Client: The target is UPF0235 protein E6K71_10640, from bacteria: MRLKLRVTPKSRADEIVGMREDGALHVRVSAAPESGKANDAVIRLLRQVLGLPGSAVRLKAGASSRDKWVELDGIDAAELTRRLGTDRT

The starting antibody Fv, numbered sequentially along each chain, is: VH: QVQLVQSGAEVKKPGSSVKVSCKASGYTFKVHLIHWVRQAPGQGLEWIGWIFLILDVEEYNEKFKGKATITADESTNTAYMELSSLRSEDTAVYYCARGKNFFNLDYWGQGTLVTVSS VL: DIQMTQSPSTLSASVGDRVTITCRSSQSLPQFLNSYRLEWYQQKPGKAPKLLIYKASNLESGVPARFSGSGSGTEFTLTISSLQPDDFATYYCFQVNGSSFTFGQGTKVEVK

Predicted starting complex, target first:
Amino acid sequence: MRLKLRVTPKSRADEIVGMREDGALHVRVSAAPESGKANDAVIRLLRQVLGLPGSAVRLKAGASSRDKWVELDGIDAAELTRRLGTDRT
Amino acid sequence: QVQLVQSGAEVKKPGSSVKVSCKASGYTFKVHLIHWVRQAPGQGLEWIGWIFLILDVEEYNEKFKGKATITADESTNTAYMELSSLRSEDTAVYYCARGKNFFNLDYWGQGTLVTVSS
Amino acid sequence: DIQMTQSPSTLSASVGDRVTITCRSSQSLPQFLNSYRLEWYQQKPGKAPKLLIYKASNLESGVPARFSGSGSGTEFTLTISSLQPDDFATYYCFQVNGSSFTFGQGTKVEVK
Repeated sequence: MRLKLRVTPKSRADEIVGMREDGALHVRVSAAPESGKANDAVIRLLRQVLGLPGSAVRLKAGASSRDKWVELDGIDAAELTRRLGTDRT
Repeated sequence: QVQLVQSGAEVKKPGSSVKVSCKASGYTFKVHLIHWVRQAPGQGLEWIGWIFLILDVEEYNEKFKGKATITADESTNTAYMELSSLRSEDTAVYYCARGKNFFNLDYWGQGTLVTVSS
Repeated sequence: DIQMTQSPSTLSASVGDRVTITCRSSQSLPQFLNSYRLEWYQQKPGKAPKLLIYKASNLESGVPARFSGSGSGTEFTLTISSLQPDDFATYYCFQVNGSSFTFGQGTKVEVK
């Protein structure tokens, strides 16, 4: 499936914030935005939270933007929702 | 302020159905889960299922598959739970609850008593 | 499904007592981002439940500091360091693992 992301770099920790009204998943990463470090942190966070192998999480658009699109293999929207249930306030 | 207001108590006969409503206010309805939980008289809490409107998905406790149907209407900020083929053991208070960060049930409706008796 | 068993089922206590409630799972709970999806709820008669603790040990906003949660694997505890009159209630643990969402059967804390 495809998933829209809104990424906030230079945060205190890597975390899933929640869904936005525009359908984007808001994520925070501690990594700086330069040299693809934030992108790598986002991919790693999603692999870890979703329990997916590295090849199953691919950045498809927005490599230099805070607004990104990823493609997720082997997961549907119901399973995504179940796995996103990471407790963040 | 976040509020969930449920429909009033129902008295039903065995074999009939009931539809309980849960109207949300004070937050963006579609970006949080709504969970349904029941409590039979003098008993503990039992999770029924959830709906997540922004992804257009729902999930049920296996025990309630084919028994419960959870829907939502974004235009009215209202979630619904319908129970079919009611039996006396379905007598319970039914709660809706908001899932902050998906499964943290931080705000609850007041509960709806459904009584099934012949 | 993961079964959650609470002990004791009923606990008689006095104001000022330290109260400990245990929740045991039928199998080791998995971790997500190094935390457990395990919550504690308080319920008073005729009222909806109230979230106290999330991620096994995190206090929900507005919950008094006398409440604490701990545990790992198969055993989790809720502790009230000094019981207050407002704390006489029934307490439930709640776990989330995949499609398994399970409450414990409850622990009633009542006046001794």

Consultant: None of these binders has been made or tested, so every structure and outcome is a prediction.

Client: VH L55, in CDR-H2, touches target M19, while VL Q31, in CDR-L1, has no steady contact. Is VH L55F with VL Q31K harmful or helpful?

Consultant: Helpful, the predictions suggest, making this the best design so far. VH F55 reaches target M1, L3, L80 and L84, while VL K31 only grazes target D87. The ring plausibly fills a hydrophobic patch, though the two mutations aren't separated.

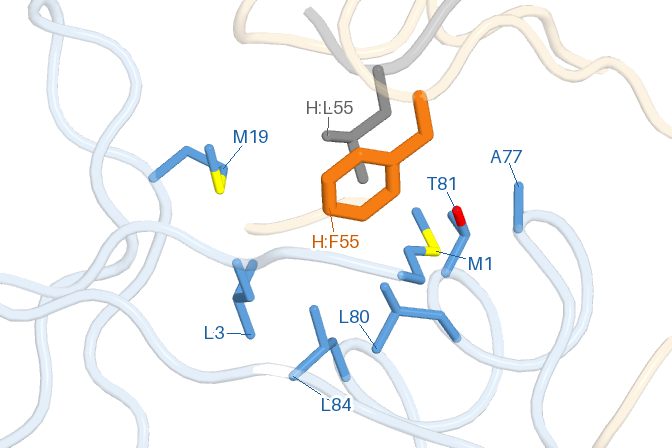
VH L55F near target L3, M19, L80 and L84, with the old side chain gray, the new orange and the target blue. Dashes in these pictures mark polar contacts in a single prediction; the discussion ignores those that don't recur across predictions.

Client: VH L33 rests on target T81, and VH E59 forms a salt bridge with target R82. Do VH L33Q, W50S and E59D disrupt association?

Consultant: Yes, severely, in the prediction. VH D59 keeps the bridge, but Q33 barely reaches the target, and S50 loses tryptophan's contact with target T81. Removing that nonpolar cover is a likely cost.

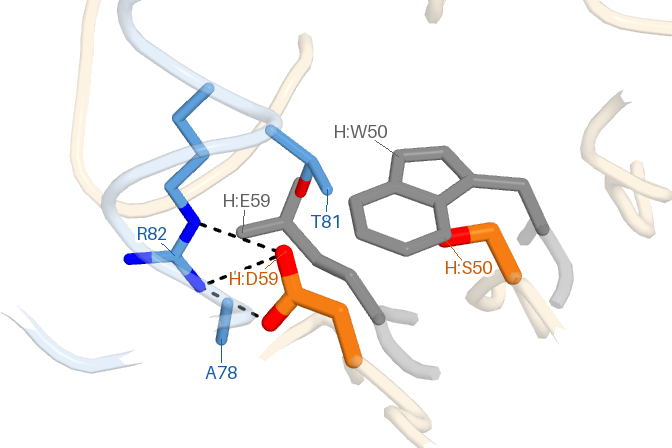
VH E59D and W50S near target A78, T81 and R82.

Client: Next come VH L33F, beside target T81, and VH I54V, where isoleucine touches target M19 and G23. Stronger binder, weaker binder or no change?

Consultant: A much weaker predicted binder. VH F33 still meets target T81, but V54 only brushes target M19. The shorter valine may leave a gap, and the ring may crowd its neighbours.

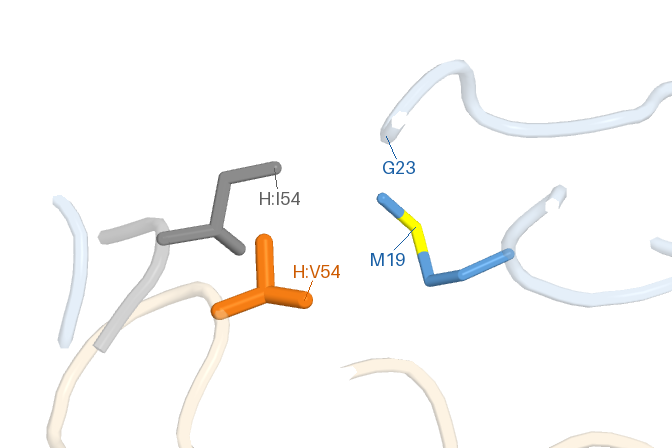
VH I54V near target M19 and G23.

Client: Pair VH L33F instead with VL V96Y, where the CDR-L3 valine grazes target T86. How does binding compare with the best design so far?

Consultant: It is predicted to be far worse. VL Y96 leans on target T86, but the pose shifts and VH T28 loses backbone hydrogen bonds with target E21. The added bulk may displace the binder.

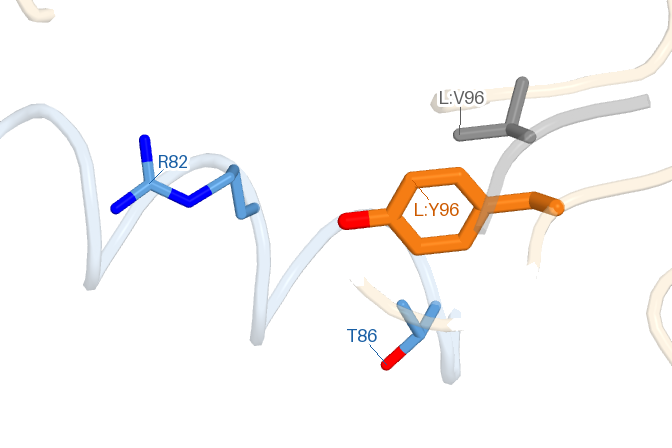
VL V96Y near target R82 and T86.

Client: VH Y27 skims target E21, VL F32 touches target T86 and D87, and VL R37 hydrogen-bonds to target G85's backbone. Do VH Y27R, VL F32I and VL R37G harm or help?

Consultant: They do great harm, as modelled. VL I32 keeps only target T86, VH R27 and VL G37 make no steady contact, and VH T28 loses its bonds to target E21. Loosening both edges of the interface probably hurts.

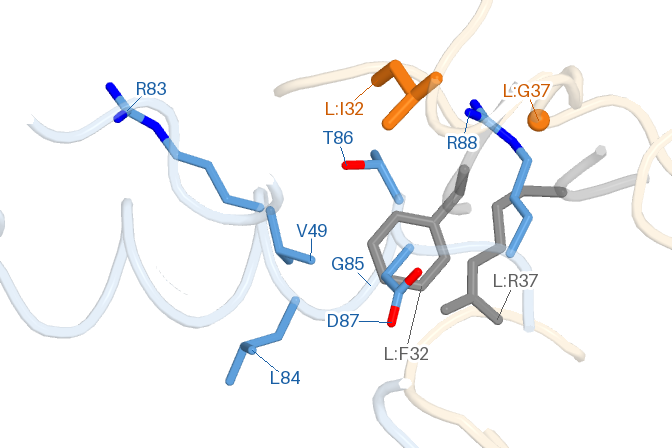
VL F32I and R37G near target G85, T86 and D87.

Client: VL F32 lies against target T86 and D87, and VL L33 against target E15, L45 and V49. Do VL F32Y and L33S disrupt association?

Consultant: No, predicted association improves, and both are carried forward. VL Y32 keeps the ring's contacts, while S33 sits lightly by target D87 and T89. A small polar residue may suit that polar loop, even at the expense of leucine's contacts.

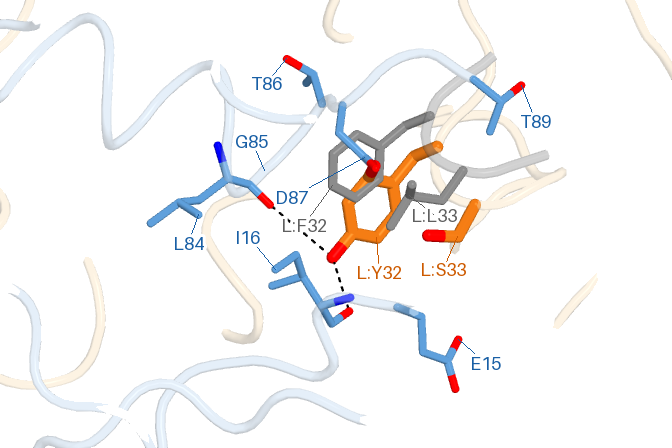
VL F32Y and L33S near target E15, T86, D87 and T89.

Client: VH V57 touches target A77 and A78, and VH E59 pairs with target R82. Are VH V57M and E59W strengthening, weakening or neutral?

Consultant: Greatly weakening, by prediction, with no reliable pose to show new contacts. Tryptophan cannot form the salt bridge, and both larger side chains may crowd the target's helix.

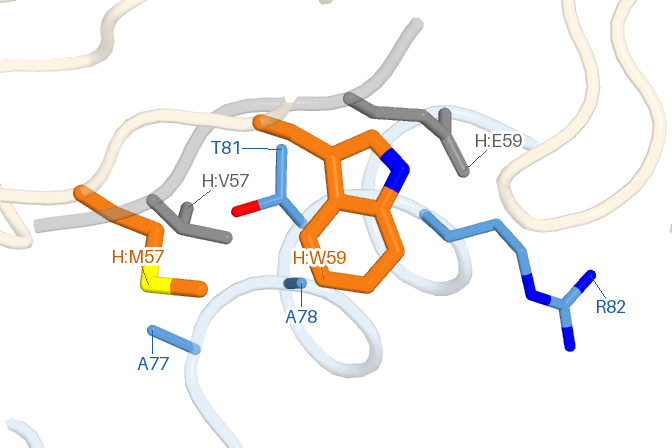
VH V57M and E59W near target A77, A78 and R82.

Client: VH I54 touches target M19 and G23, VH V57 the same two alanines, and VL R37 target G85 and T86. How does binding compare after VH I54R, VH V57A and VL R37N?

Consultant: It is predicted to be better, giving a new best design so far. VH R54 hydrogen-bonds to target G23's backbone, and VL N37 to target T86's. VH A57 keeps its contacts, and VH W50 gains target A78. Backbone bonds and a closer fit may both contribute.

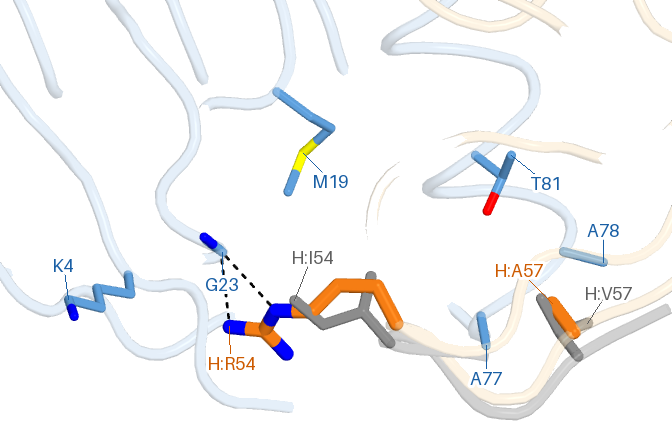
VH V57A and I54R near target G23, A77 and A78.

Client: In CDR-H1, VH Y27 grazes target E21 and VH H32 hydrogen-bonds to it. Are VH Y27F and H32Y harmful or helpful?

Consultant: Neither, going by the predictions, so they aren't kept. VH F27 has no steady contact, but Y32 preserves the bond, suggesting either donor serves.

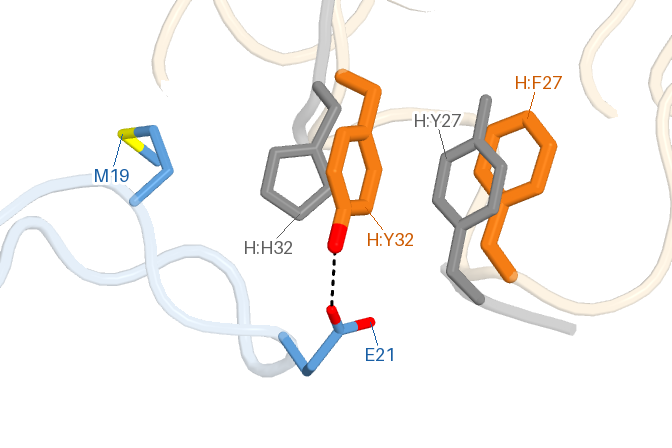
VH H32Y and Y27F near target M19 and E21.

Client: VH F55 covers target L3, L80, T81 and L84. In CDR-H3, VH N101 skims target V17, G18 and G85, and VH F103 covers target R82, G85 and T86. Do VH F55S, N101V and F103S disrupt association?

Consultant: Yes, drastically, as computed, and no trustworthy pose emerges. Swapping two rings for serines probably removes too much buried surface.

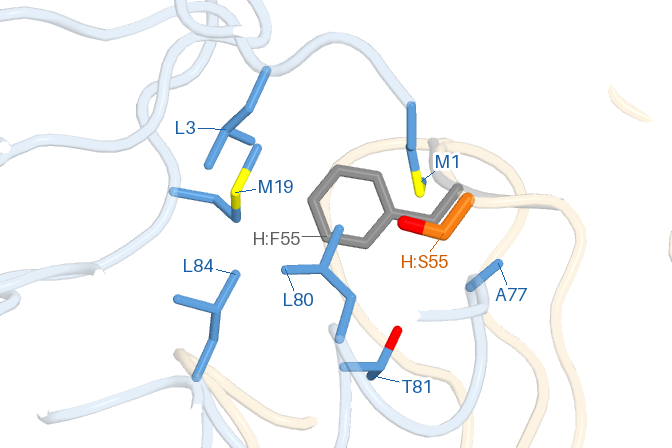
VH F55S laid onto the earlier design's pose, near target L3, L80 and L84.

Client: VL Y32 touches target T86, D87 and R88, while VL N97 has no steady partner. Would you class VL Y32F with N97Q as stronger, weaker or unchanged?

Consultant: About unchanged in predicted binding, so neither is adopted. VL F32 keeps target T86 and D87, and Q97 remains unengaged. The hydroxyl seems dispensable.

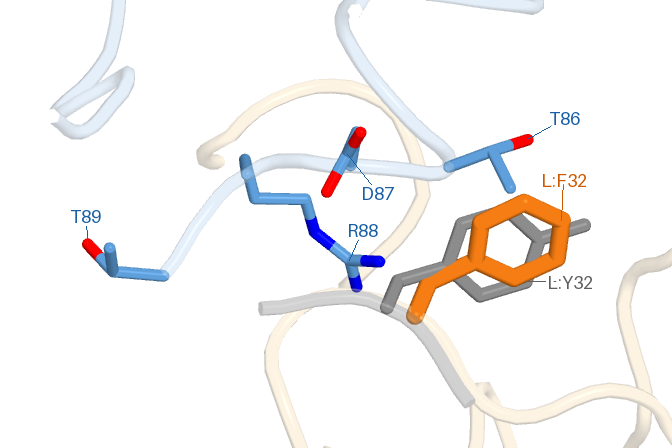
VL Y32F near target T86, D87 and R88.

Client: VH N101 and VL S99 lightly touch the target, the latter at R82, and VL Y32 lies along target T86 to R88. How do VH N101L, VL Y32D and VL S99A compare?

Consultant: Modelled binding is far worse, although VH L101 gains target M19 and L84, and VL A99 settles on target R82. VL D32 puts a negative charge beside target D87, so repulsion is a likely cause.

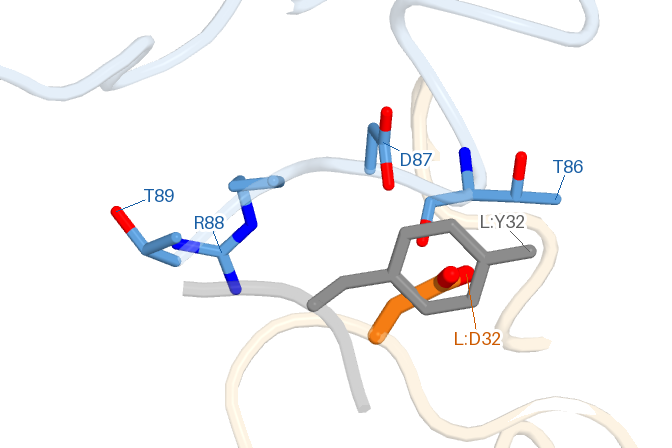
VL Y32D near target T86, D87 and R88.

Client: VH L33 touches target T81, VH R54 bonds to target G23, and VH F55 covers the hydrophobic patch. Are VH L33I, R54L and F55W harmful or helpful?

Consultant: Harmful, the predictions indicate. VH W55 adds target M1 and M19, but L54 loses the backbone bond, and I33 barely reaches target T81. Those losses may outweigh the wider coverage.

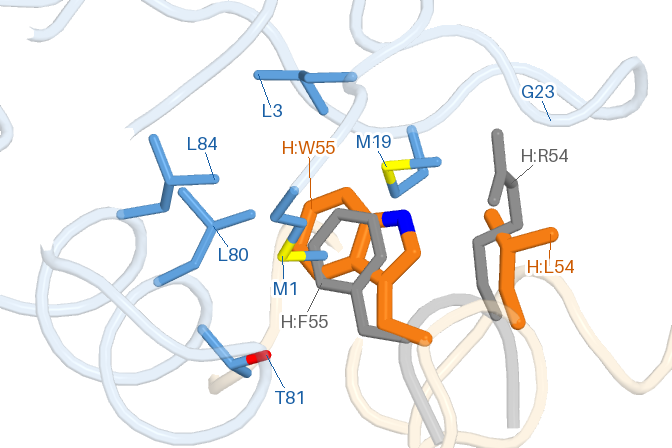
VH F55W and R54L near target M19, G23, L80 and L84.

Client: VH L33 meets target T81, and VH F102 sits against target M19, T81, L84 and G85. Do VH L33Y and F102Y disrupt association?

Consultant: Yes, heavily, in the model, leaving no dependable pose. Burying hydroxyls may be costly, and every variant with a ring at VH 33 fares poorly, though always alongside another mutation.

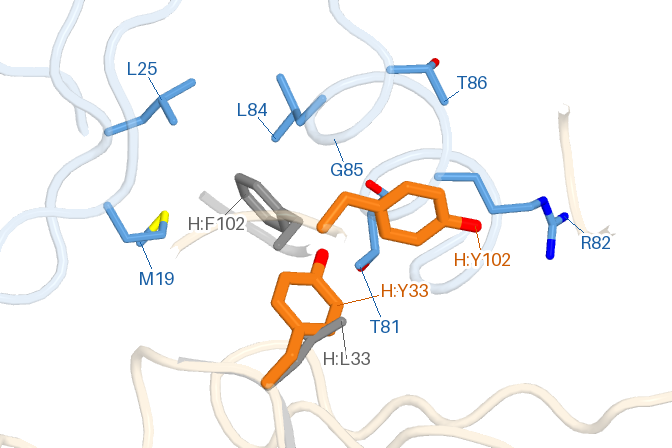
VH F102Y and L33Y laid onto the earlier design's pose, near target M19, T81 and L84.

Client: VH Y27 grazes target E21, VH F102 has those same contacts, and VL G98 brushes target R82 and T86. Do VH Y27L, VH F102W and VL G98Y give stronger, weaker or unchanged binding?

Consultant: Weaker predicted binding. VH W102 adds target L25, VL Y98 hydrogen-bonds to target R82 and D87, and VH L27 makes no steady contact. Small losses appear elsewhere, but the contacts don't clearly explain the decline.

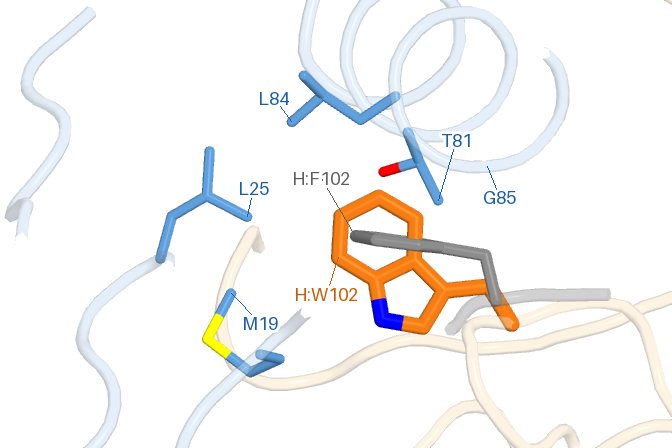
VH F102W near target M19, L25 and L84.

Client: VH F55 spans target L3, L80, T81 and L84, and VL N37 bonds to target T86's backbone. How does binding compare after VH F55L and VL N37R?

Consultant: It is predicted to be worse with these starting residues restored. VH L55 touches only target L80, and VL R37 bonds to target G85's backbone instead. Leucine probably underfills the patch, though arginine may share responsibility.

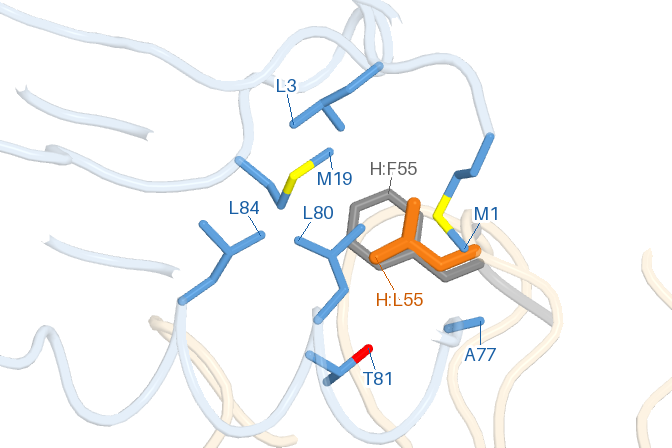
VH F55L near target L3, L80 and L84.

Client: Which design is best overall?

Consultant: The one carrying VH I54R, L55F and V57A with VL Q31K, F32Y, L33S and R37N. It has a confidently modelled interface and is predicted to bind far better than the start: VH: QVQLVQSGAEVKKPGSSVKVSCKASGYTFKVHLIHWVRQAPGQGLEWIGWIFLRFDAEEYNEKFKGKATITADESTNTAYMELSSLRSEDTAVYYCARGKNFFNLDYWGQGTLVTVSS VL: DIQMTQSPSTLSASVGDRVTITCRSSQSLPKYSNSYNLEWYQQKPGKAPKLLIYKASNLESGVPARFSGSGSGTEFTLTISSLQPDDFATYYCFQVNGSSFTFGQGTKVEVK

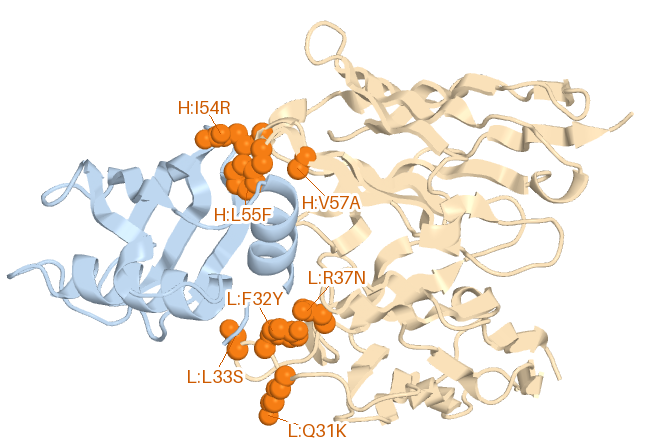
The final complex, with the target pale blue, the binder pale orange and side chains that differ from the start as orange spheres.

Client: What does this target want from a binder?

Consultant: The predictions favor a hydrophobic centre, with phenylalanines at VH 52, 55, 102 and 103 covering target L3, M19 and the helix from L80 to T86. VH L33 and W50 cover target T81, and a small residue at VH 57 suits target A77 and A78.

Around that, they favor polar partners: VH T28 and a donor at VH 32 for target E21, VH E59 for target R82, and VH R54 and VL N37 for the target's backbone. Beside target D87, they favor a ring at VL 32 and a serine at VL 33, which hydrogen-bonds to it in the final model.

They argue against negative charge near target D87, removing the central rings, and extra bulk at VH 33, 57, 59 or 102. Because the mutations come in groups, each single-position preference remains an inference.